Q: The target is a helix-turn-helix protein from Pseudomonadota: MEPSQFRAWRKSMGYKQKEAAERLGLKKRMIQYYEKGDRDGKPVEIPKSVRLACYALSKGISDFDGEKPLKLEL

The starting nanobody, numbered sequentially along its chain, is: EVQVVESGGGLVQPGGSLRLSCAASGFTSSFSAIVIAWYRQAPGNQHERVAIIYVPGNTEYRDSVKGRFTISRDNAKNTGYLQMNSLKSEDTAVYYCATKEFGRSSKGKDKTYWGQGTQVTVSS

Co-folded model of the target and the binder:
Amino acid sequence: MEPSQFRAWRKSMGYKQKEAAERLGLKKRMIQYYEKGDRDGKPVEIPKSVRLACYALSKGISDFDGEKPLKLEL
Amino acid sequence: EVQVVESGGGLVQPGGSLRLSCAASGFTSSFSAIVIAWYRQAPGNQHERVAIIYVPGNTEYRDSVKGRFTISRDNAKNTGYLQMNSLKSEDTAVYYCATKEFGRSSKGKDKTYWGQGTQVTVSS
């Protein structure tokens, strides 16, 4: 997932960076690093867990408590 | 080519209702990934955003239309809607559908595609 794709996802959701951080359970600074692709001159990768969370939010899933069985589709 | 076409404008009395439609096609993204907004412009004024609907379905409204206007979308029909109720003379304007496609590559740019506009006139 590229920095520009992460930014496009956030904007398409209507999130400001602070809101995206809250929805993902991250600090705002981490959102900024992902969208820049860099932290202190070093490459920043968007973790798989964050990529999956972006997809879940796009599907209207905000959290998973682990108590109720999920209905799997596809 | 992206095409955006508004319809549903017209002349209506104060307190009346209209439903605007925005038919859009030709995006590189799925229509379901497109953000839809309605803008309006009265003569001699700058254009203003009236409503916006984001991909998950969350919405924002201009304060002057809250409770009277409802933005919605039907992704299966590639169409956005603006239901306008309790219309007032100050709602008279040309209404424009704006469709927003965000760039997903390092060289991709955000693009907004506008329709031609549809006239809404609220008059006794």

A: All structures and binding effects here are computed, not measured.

Q: Is binding impaired by the nanobody edits Ala33→Leu, Val55→Tyr and Ser106→Thr?

A: Yes, it is predicted to be impaired. Each binding loop, CDR1 to CDR3, gains a larger side chain, but neither design docks reliably, so contacts cannot explain why. The start remains the running best.

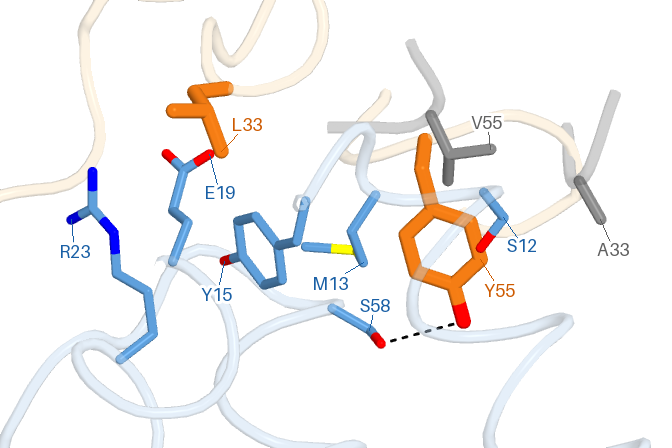
Val55→Tyr and Ala33→Leu, with old side chains gray, new ones orange, and target residues including Ser12, Met13 and Tyr15 blue. These views use one predicted model apiece and draw its polar contacts as dashes; the description keeps to bonds found in a majority of the models.

Q: How does the variant with Ala33→Gly, Tyr54→Leu and Pro56→Glu stack up against the running best?

A: Behind it on predicted binding. CDR1 loses a methyl group, while CDR2 loses an aromatic ring and gains a negative charge. Without a dependable pose, the cause is unclear.

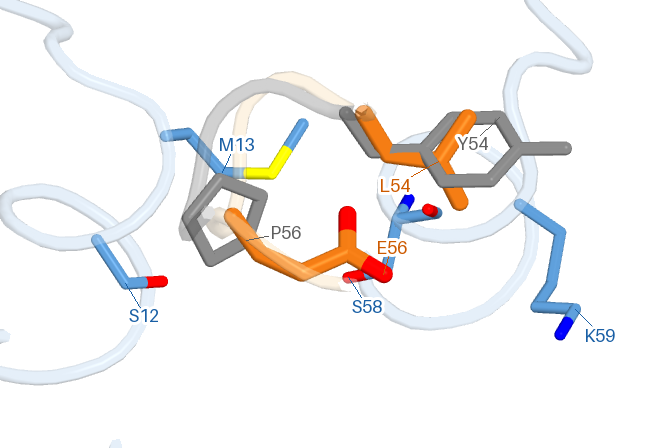
Pro56→Glu and Tyr54→Leu near target Ser12, Met13 and Ser58, with the old binder laid onto the new pose.

Q: Should Tyr54→Phe, Ser106→Pro and Thr112→Val go into affinity maturation?

A: No; they are predicted to undermine binding. Each removes a hydroxyl from CDR2 or CDR3, but the complex is again too uncertain to interpret.

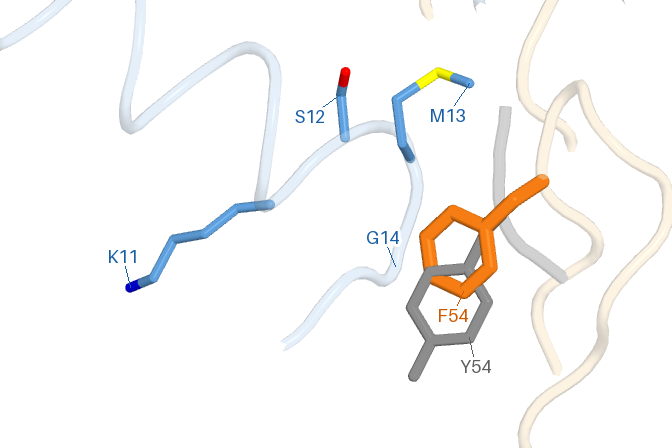
Tyr54→Phe beside target Lys11 through Gly14.

Q: Would Pro56→Phe, Asn58→Arg and Phe102→Tyr tighten or loosen the grip on the target?

A: Tighten it, by prediction, and this variant becomes the running best. A defined pose now emerges. In CDR2, Phe56 rests against target Met13 and Ser58, while Arg58 forms a salt bridge with target Glu19, despite the target's like-charged Arg23 nearby. In CDR3, Tyr102 lies along target Ala8, Lys11 and Ser12. Rings covering a helix and a complementary charge plausibly anchor the binder, though no single edit can take the credit.

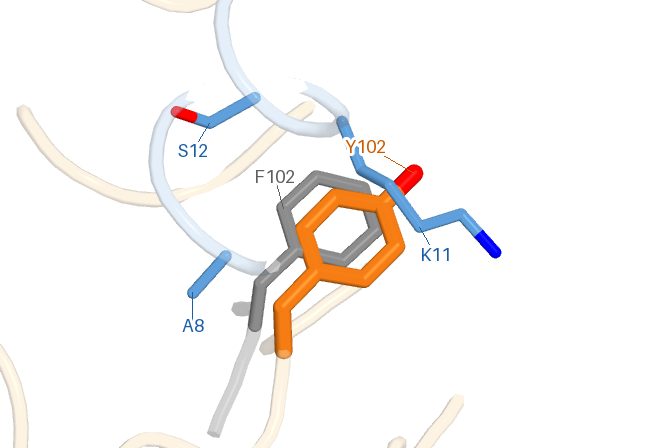
Phe102→Tyr beside target Ala8, Lys11 and Ser12.

Q: Does the variant with Arg58→Asn, Tyr102→Phe and Ser106→Pro bind more tightly than the running best?

A: No, it is expected to bind far less tightly. The pose becomes uncertain. Neutral asparagine cannot keep the salt bridge to target Glu19, the ring by target Lys11 loses its hydroxyl, and proline constrains CDR3. Phe56 remains, but is not enough here.

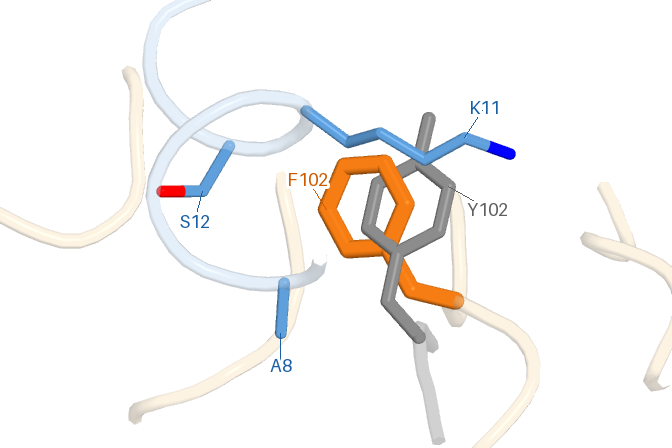
Tyr102→Phe with target Ala8, Lys11 and Ser12.

Q: Is binding impaired by Val35→Leu, Tyr54→Ser and Ser106→Ala?

A: Yes, severely in the prediction, with no reliable docking. In the running best, CDR1's Val35 touches target Ser12, and Tyr54 covers target Ser12 through Gly14. Leucine may crowd that patch, and little serine may leave it uncovered.

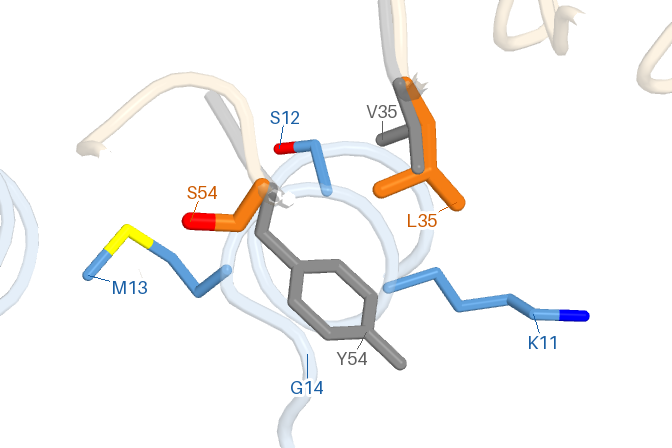
Tyr54→Ser and Val35→Leu, laid onto the earlier pose near target Lys11 through Gly14.

Q: How does Tyr54→Phe alone stack up against the running best?

A: Roughly level in predicted binding, so tyrosine stays. Either ring covers target Ser12, Met13 and Gly14, suggesting that the hydroxyl adds little.

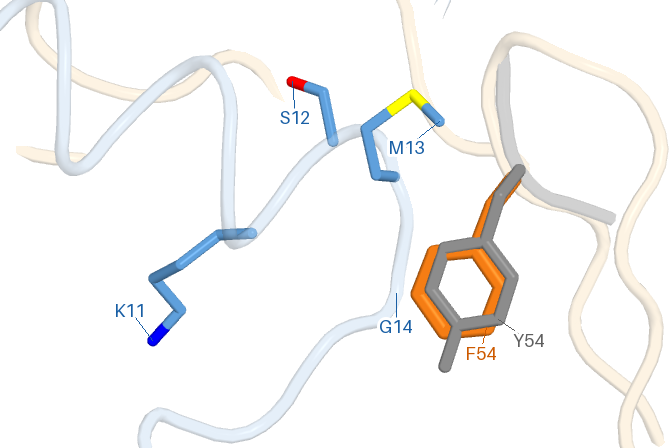
Tyr54→Phe against target Lys11 through Gly14.

Q: Should Arg58→Asn, Ser105→Asn and Ser106→Leu go into affinity maturation?

A: No; predicted binding falls sharply, and the binder has no settled position. The charge facing target Glu19 disappears. Larger side chains might also disturb CDR3, where Ser105 makes a backbone hydrogen bond to target Ser4 and Ser106 grazes the same residue.

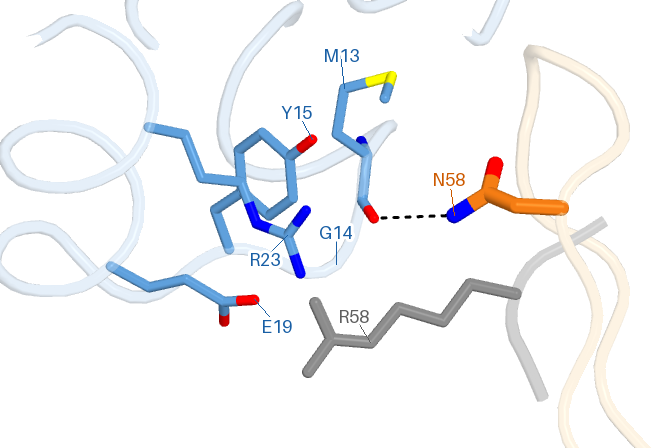
Arg58→Asn near target Gly14, Glu19 and Arg23.

Q: Would Tyr54→Trp, Arg58→Lys and Tyr102→Asp tighten or loosen the grip?

A: Loosen it greatly, as modelled, leaving no clear pose. Lysine keeps the positive charge that pairs with target Glu19, but has less reach. Aspartate probably cannot replace a ring against target Ala8, and tryptophan may be too bulky by target Met13.

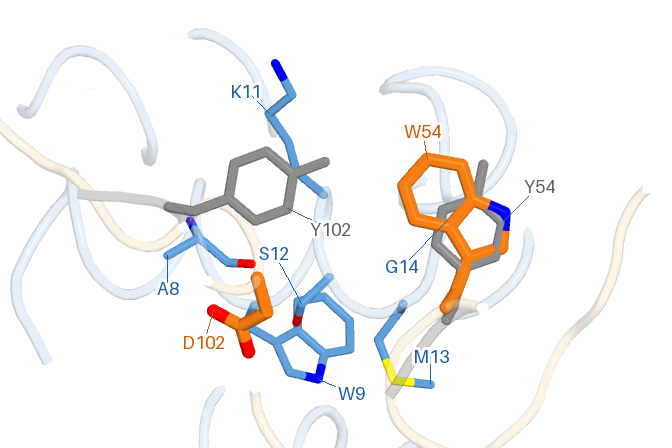
Tyr102→Asp and Tyr54→Trp, overlaid on the earlier pose near target Ala8, Lys11 and Met13.

Q: Does the variant with Tyr54→Phe, Tyr102→Gln and Gly103→Ala bind more tightly than the running best?

A: No, far less tightly by prediction, and its placement is uncertain. Since Tyr54→Phe alone is neutral, the likelier causes are losing the Tyr102 ring or adding a methyl where Gly103 skims target Ser4 and Ala8.

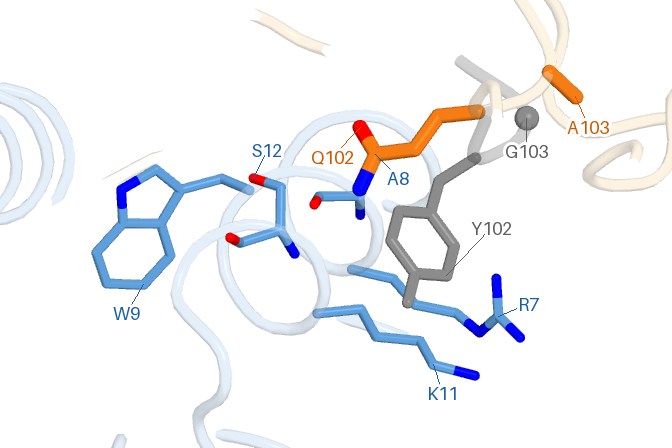
Tyr102→Gln and Gly103→Ala, laid onto the earlier pose near target Arg7, Ala8 and Lys11.

Q: Is binding impaired by Arg58→Leu, Glu60→His and Tyr102→Arg?

A: Yes, predicted binding is badly impaired, with no trustworthy pose. Leucine cannot pair with target Glu19, and Arg102 may be repelled by target Lys11. Glu60 only brushes target Gly14, so its part is unclear.

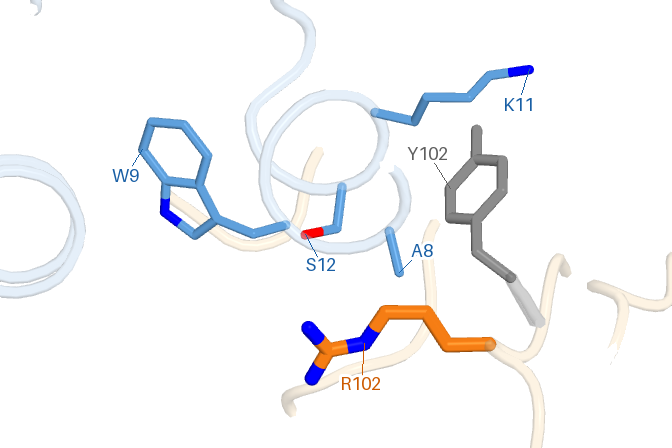
Tyr102→Arg, overlaid on the earlier pose beside target Ala8, Lys11 and Ser12.

Q: How does the Gly108→Ala variant stack up against the running best?

A: Behind it on computed binding. Neither residue touches the target steadily, yet binder Arg104 loses its backbone hydrogen bond to target Ser4, and binder Asp110 its salt bridge to target Lys11. Alanine may reshape CDR3, outweighing a new contact between binder Phe56 and target Gly60.

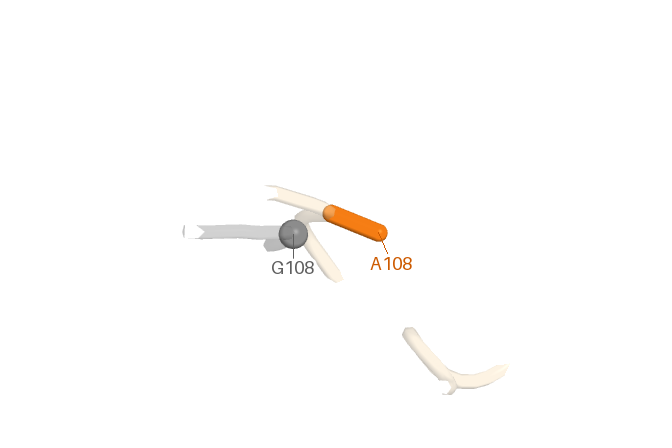
Gly108→Ala, with no target residue close enough to draw.

Q: Should Tyr54→Trp, Arg58→His and Tyr102→His go into affinity maturation?

A: No; they are expected to undermine binding heavily, and docking becomes unreliable. Mostly neutral histidine is probably a poor partner for target Glu19, and it offers less surface than tyrosine to target Ala8 and Lys11. Tryptophan's effect cannot be separated out.

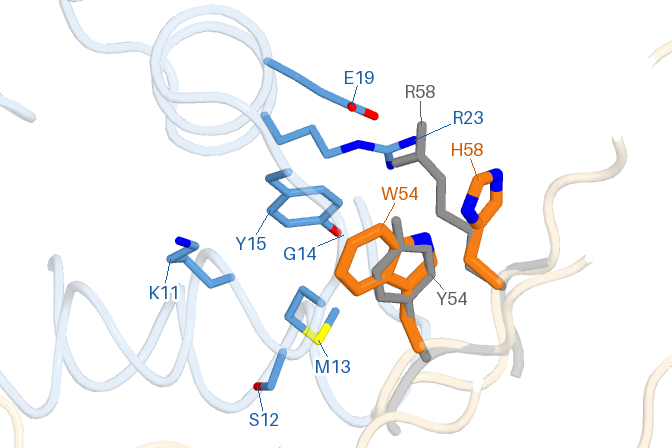
Tyr54→Trp and Arg58→His, laid onto the earlier pose near target Met13, Gly14 and Glu19.

Q: Would Phe56→Met, Tyr102→Pro and Arg104→Thr tighten or loosen the grip?

A: Loosen it drastically in the prediction, with no defined pose. The rings against target Met13 and Lys11 both go, as does the long Arg104 side chain by target Ala8. Proline could also distort CDR3.

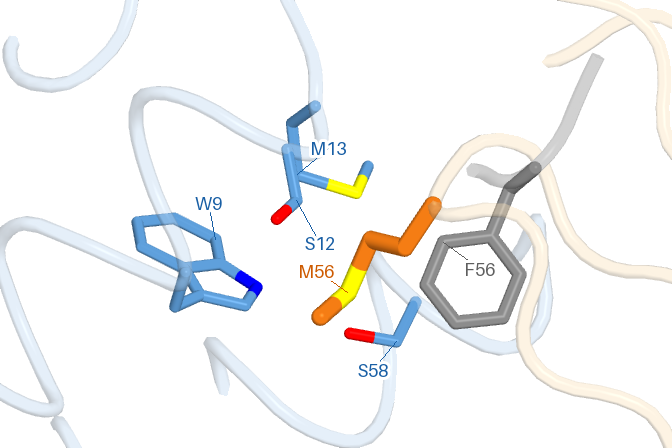
Phe56→Met among target Trp9, Ser12, Met13 and Ser58.

Q: Does the Val35→Thr variant bind more tightly than the running best?

A: Yes, it is predicted to, and it becomes the running best. Threonine is shaped like valine but polar, and gives up valine's contact with target Ser12. Binder Phe56 now reaches that serine as Tyr54 leaves it, and binder Tyr102 gains a hydrogen bond to the backbone of target Lys11. Binder Asp110 loses its salt bridge to target Arg7. The benefit seems indirect, arising from how the rings settle.

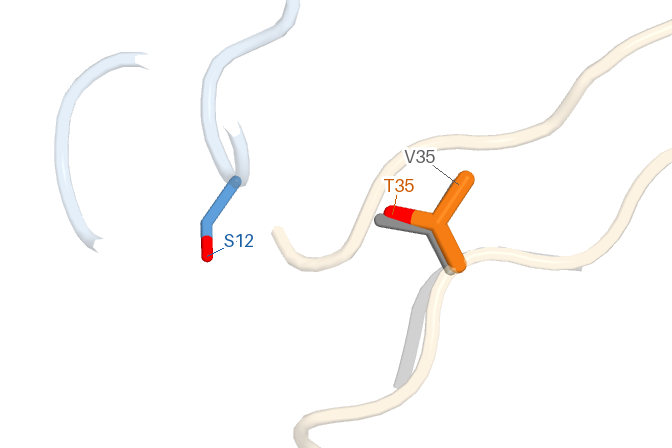
Val35→Thr near target Ser12.

Q: Is binding impaired by Tyr54→Phe, Arg58→Asn and Arg104→Thr?

A: Yes, modelled binding drops steeply, and the pose is unresolved. In the running best, Arg58 engages both target Glu19 and the backbone of target Gly14, while Arg104 leans on target Ala8. Losing the arginines probably matters more than losing the hydroxyl.

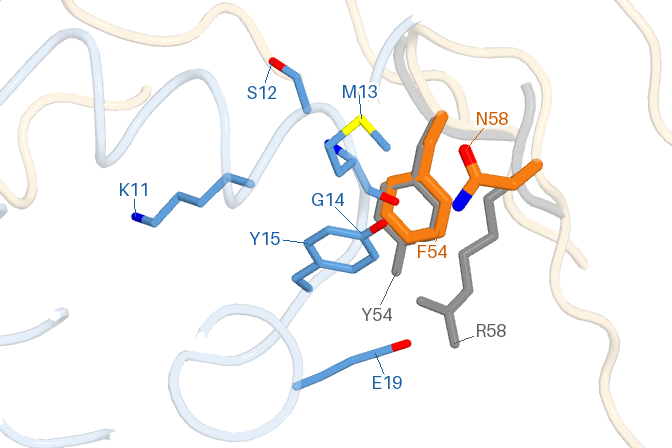
Arg58→Asn and Tyr54→Phe, overlaid on the earlier pose near target Met13, Gly14 and Glu19.

Q: How does the variant with Tyr54→Phe, Lys100→Ile and Gly108→Ala stack up?

A: Ahead on predicted binding, so all three edits enter the running best. The contacts do not explain the gain: ring 54 still covers target Met13 and Gly14, CDR3 position 100 still makes no steady contact, and position 108 still grazes target Arg7. Gly108→Ala is unfavorable alone in an earlier background, so its effect may depend on context or be outweighed here.

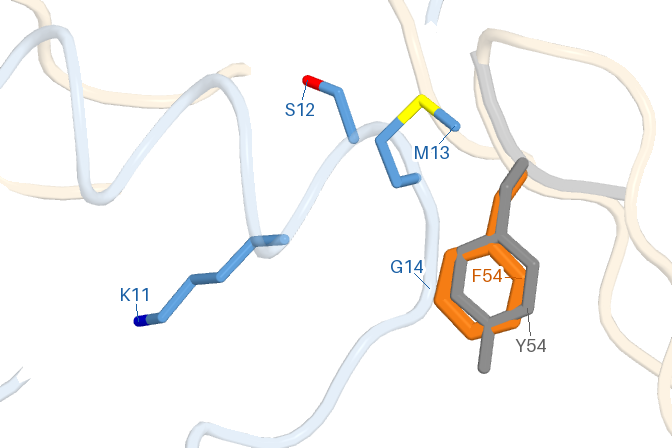
Tyr54→Phe alongside target Lys11 through Gly14.

Q: Should the reversal Phe54→Tyr go into affinity maturation?

A: Optional; predicted binding seems unaffected, and phenylalanine stays. Both rings meet target Met13 and Gly14. Binder Arg58 gains a hydrogen bond to that glycine's backbone, without evident benefit.

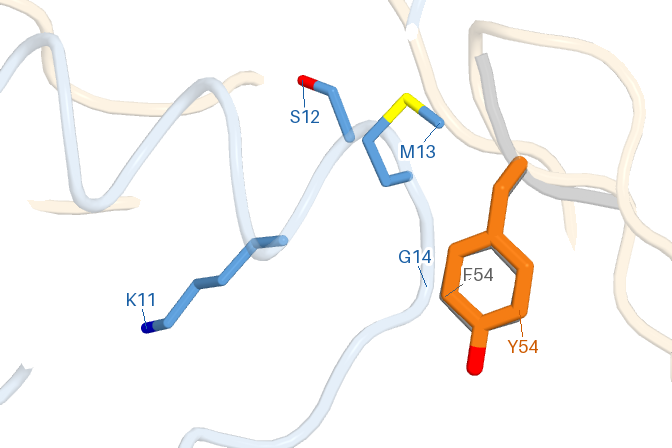
Phe54→Tyr beside target Lys11 through Gly14.

Q: Would Val55→Thr, Phe56→Thr and Gly103→Ser tighten or loosen the grip?

A: Loosen it greatly, by prediction, leaving no dependable pose. Threonine probably cannot match the reach of Phe56 across target Ser12, Met13 and Ser58. The other edits might disturb the backbone pairing of Val55 with target Ser12, or crowd the spot where Gly103 skirts target Ser4, Arg7 and Ala8.

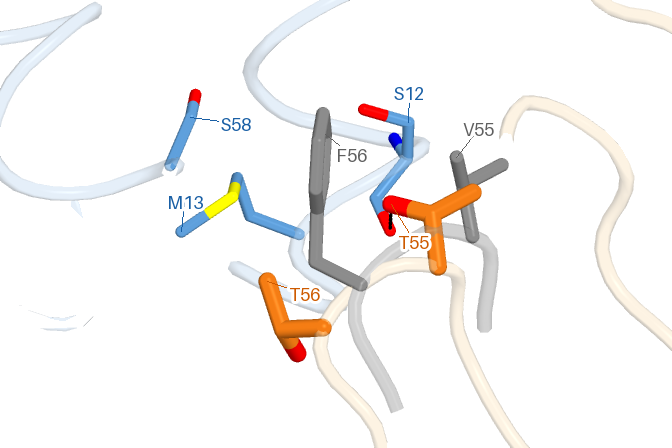
Phe56→Thr and Val55→Thr near target Ser12, Met13 and Ser58.

Q: Which design is best overall?

A: The one carrying Val35→Thr, Tyr54→Phe, Pro56→Phe, Asn58→Arg, Lys100→Ile, Phe102→Tyr and Gly108→Ala. It is predicted to bind far better than the start, though confidence in its interface is only moderate. Its sequence is: EVQVVESGGGLVQPGGSLRLSCAASGFTSSFSAITIAWYRQAPGNQHERVAIIFVFGRTEYRDSVKGRFTISRDNAKNTGYLQMNSLKSEDTAVYYCATIEYGRSSKAKDKTYWGQGTQVTVSS

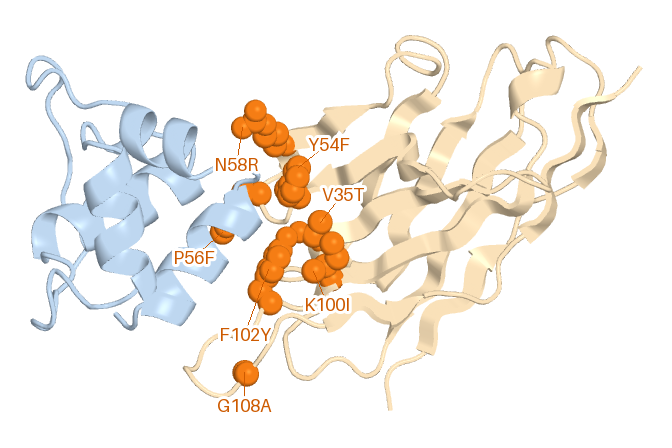
The final complex, with the target pale blue, the binder pale orange and side chains differing from the start as orange spheres.

Q: What does this target want from a binder?

A: The predictions favor aromatic rings along the target helix running from Ser4 to Met13: phenylalanine or tyrosine at binder position 54, phenylalanine at 56 and tyrosine at 102. They also favor binder Arg58 opposite target Glu19, and threonine over valine at binder position 35. Support comes from backbone hydrogen bonds, binder Val55 to target Ser12 and binder Ser105 to target Ser4, along with binder Arg104 against target Ala8 and binder Asp110 pairing with target Arg7 and Lys11.

They disfavor trading those rings for small or charged side chains, or replacing Arg58. Those warnings rest on combined edits, so the share belonging to each position remains an inference.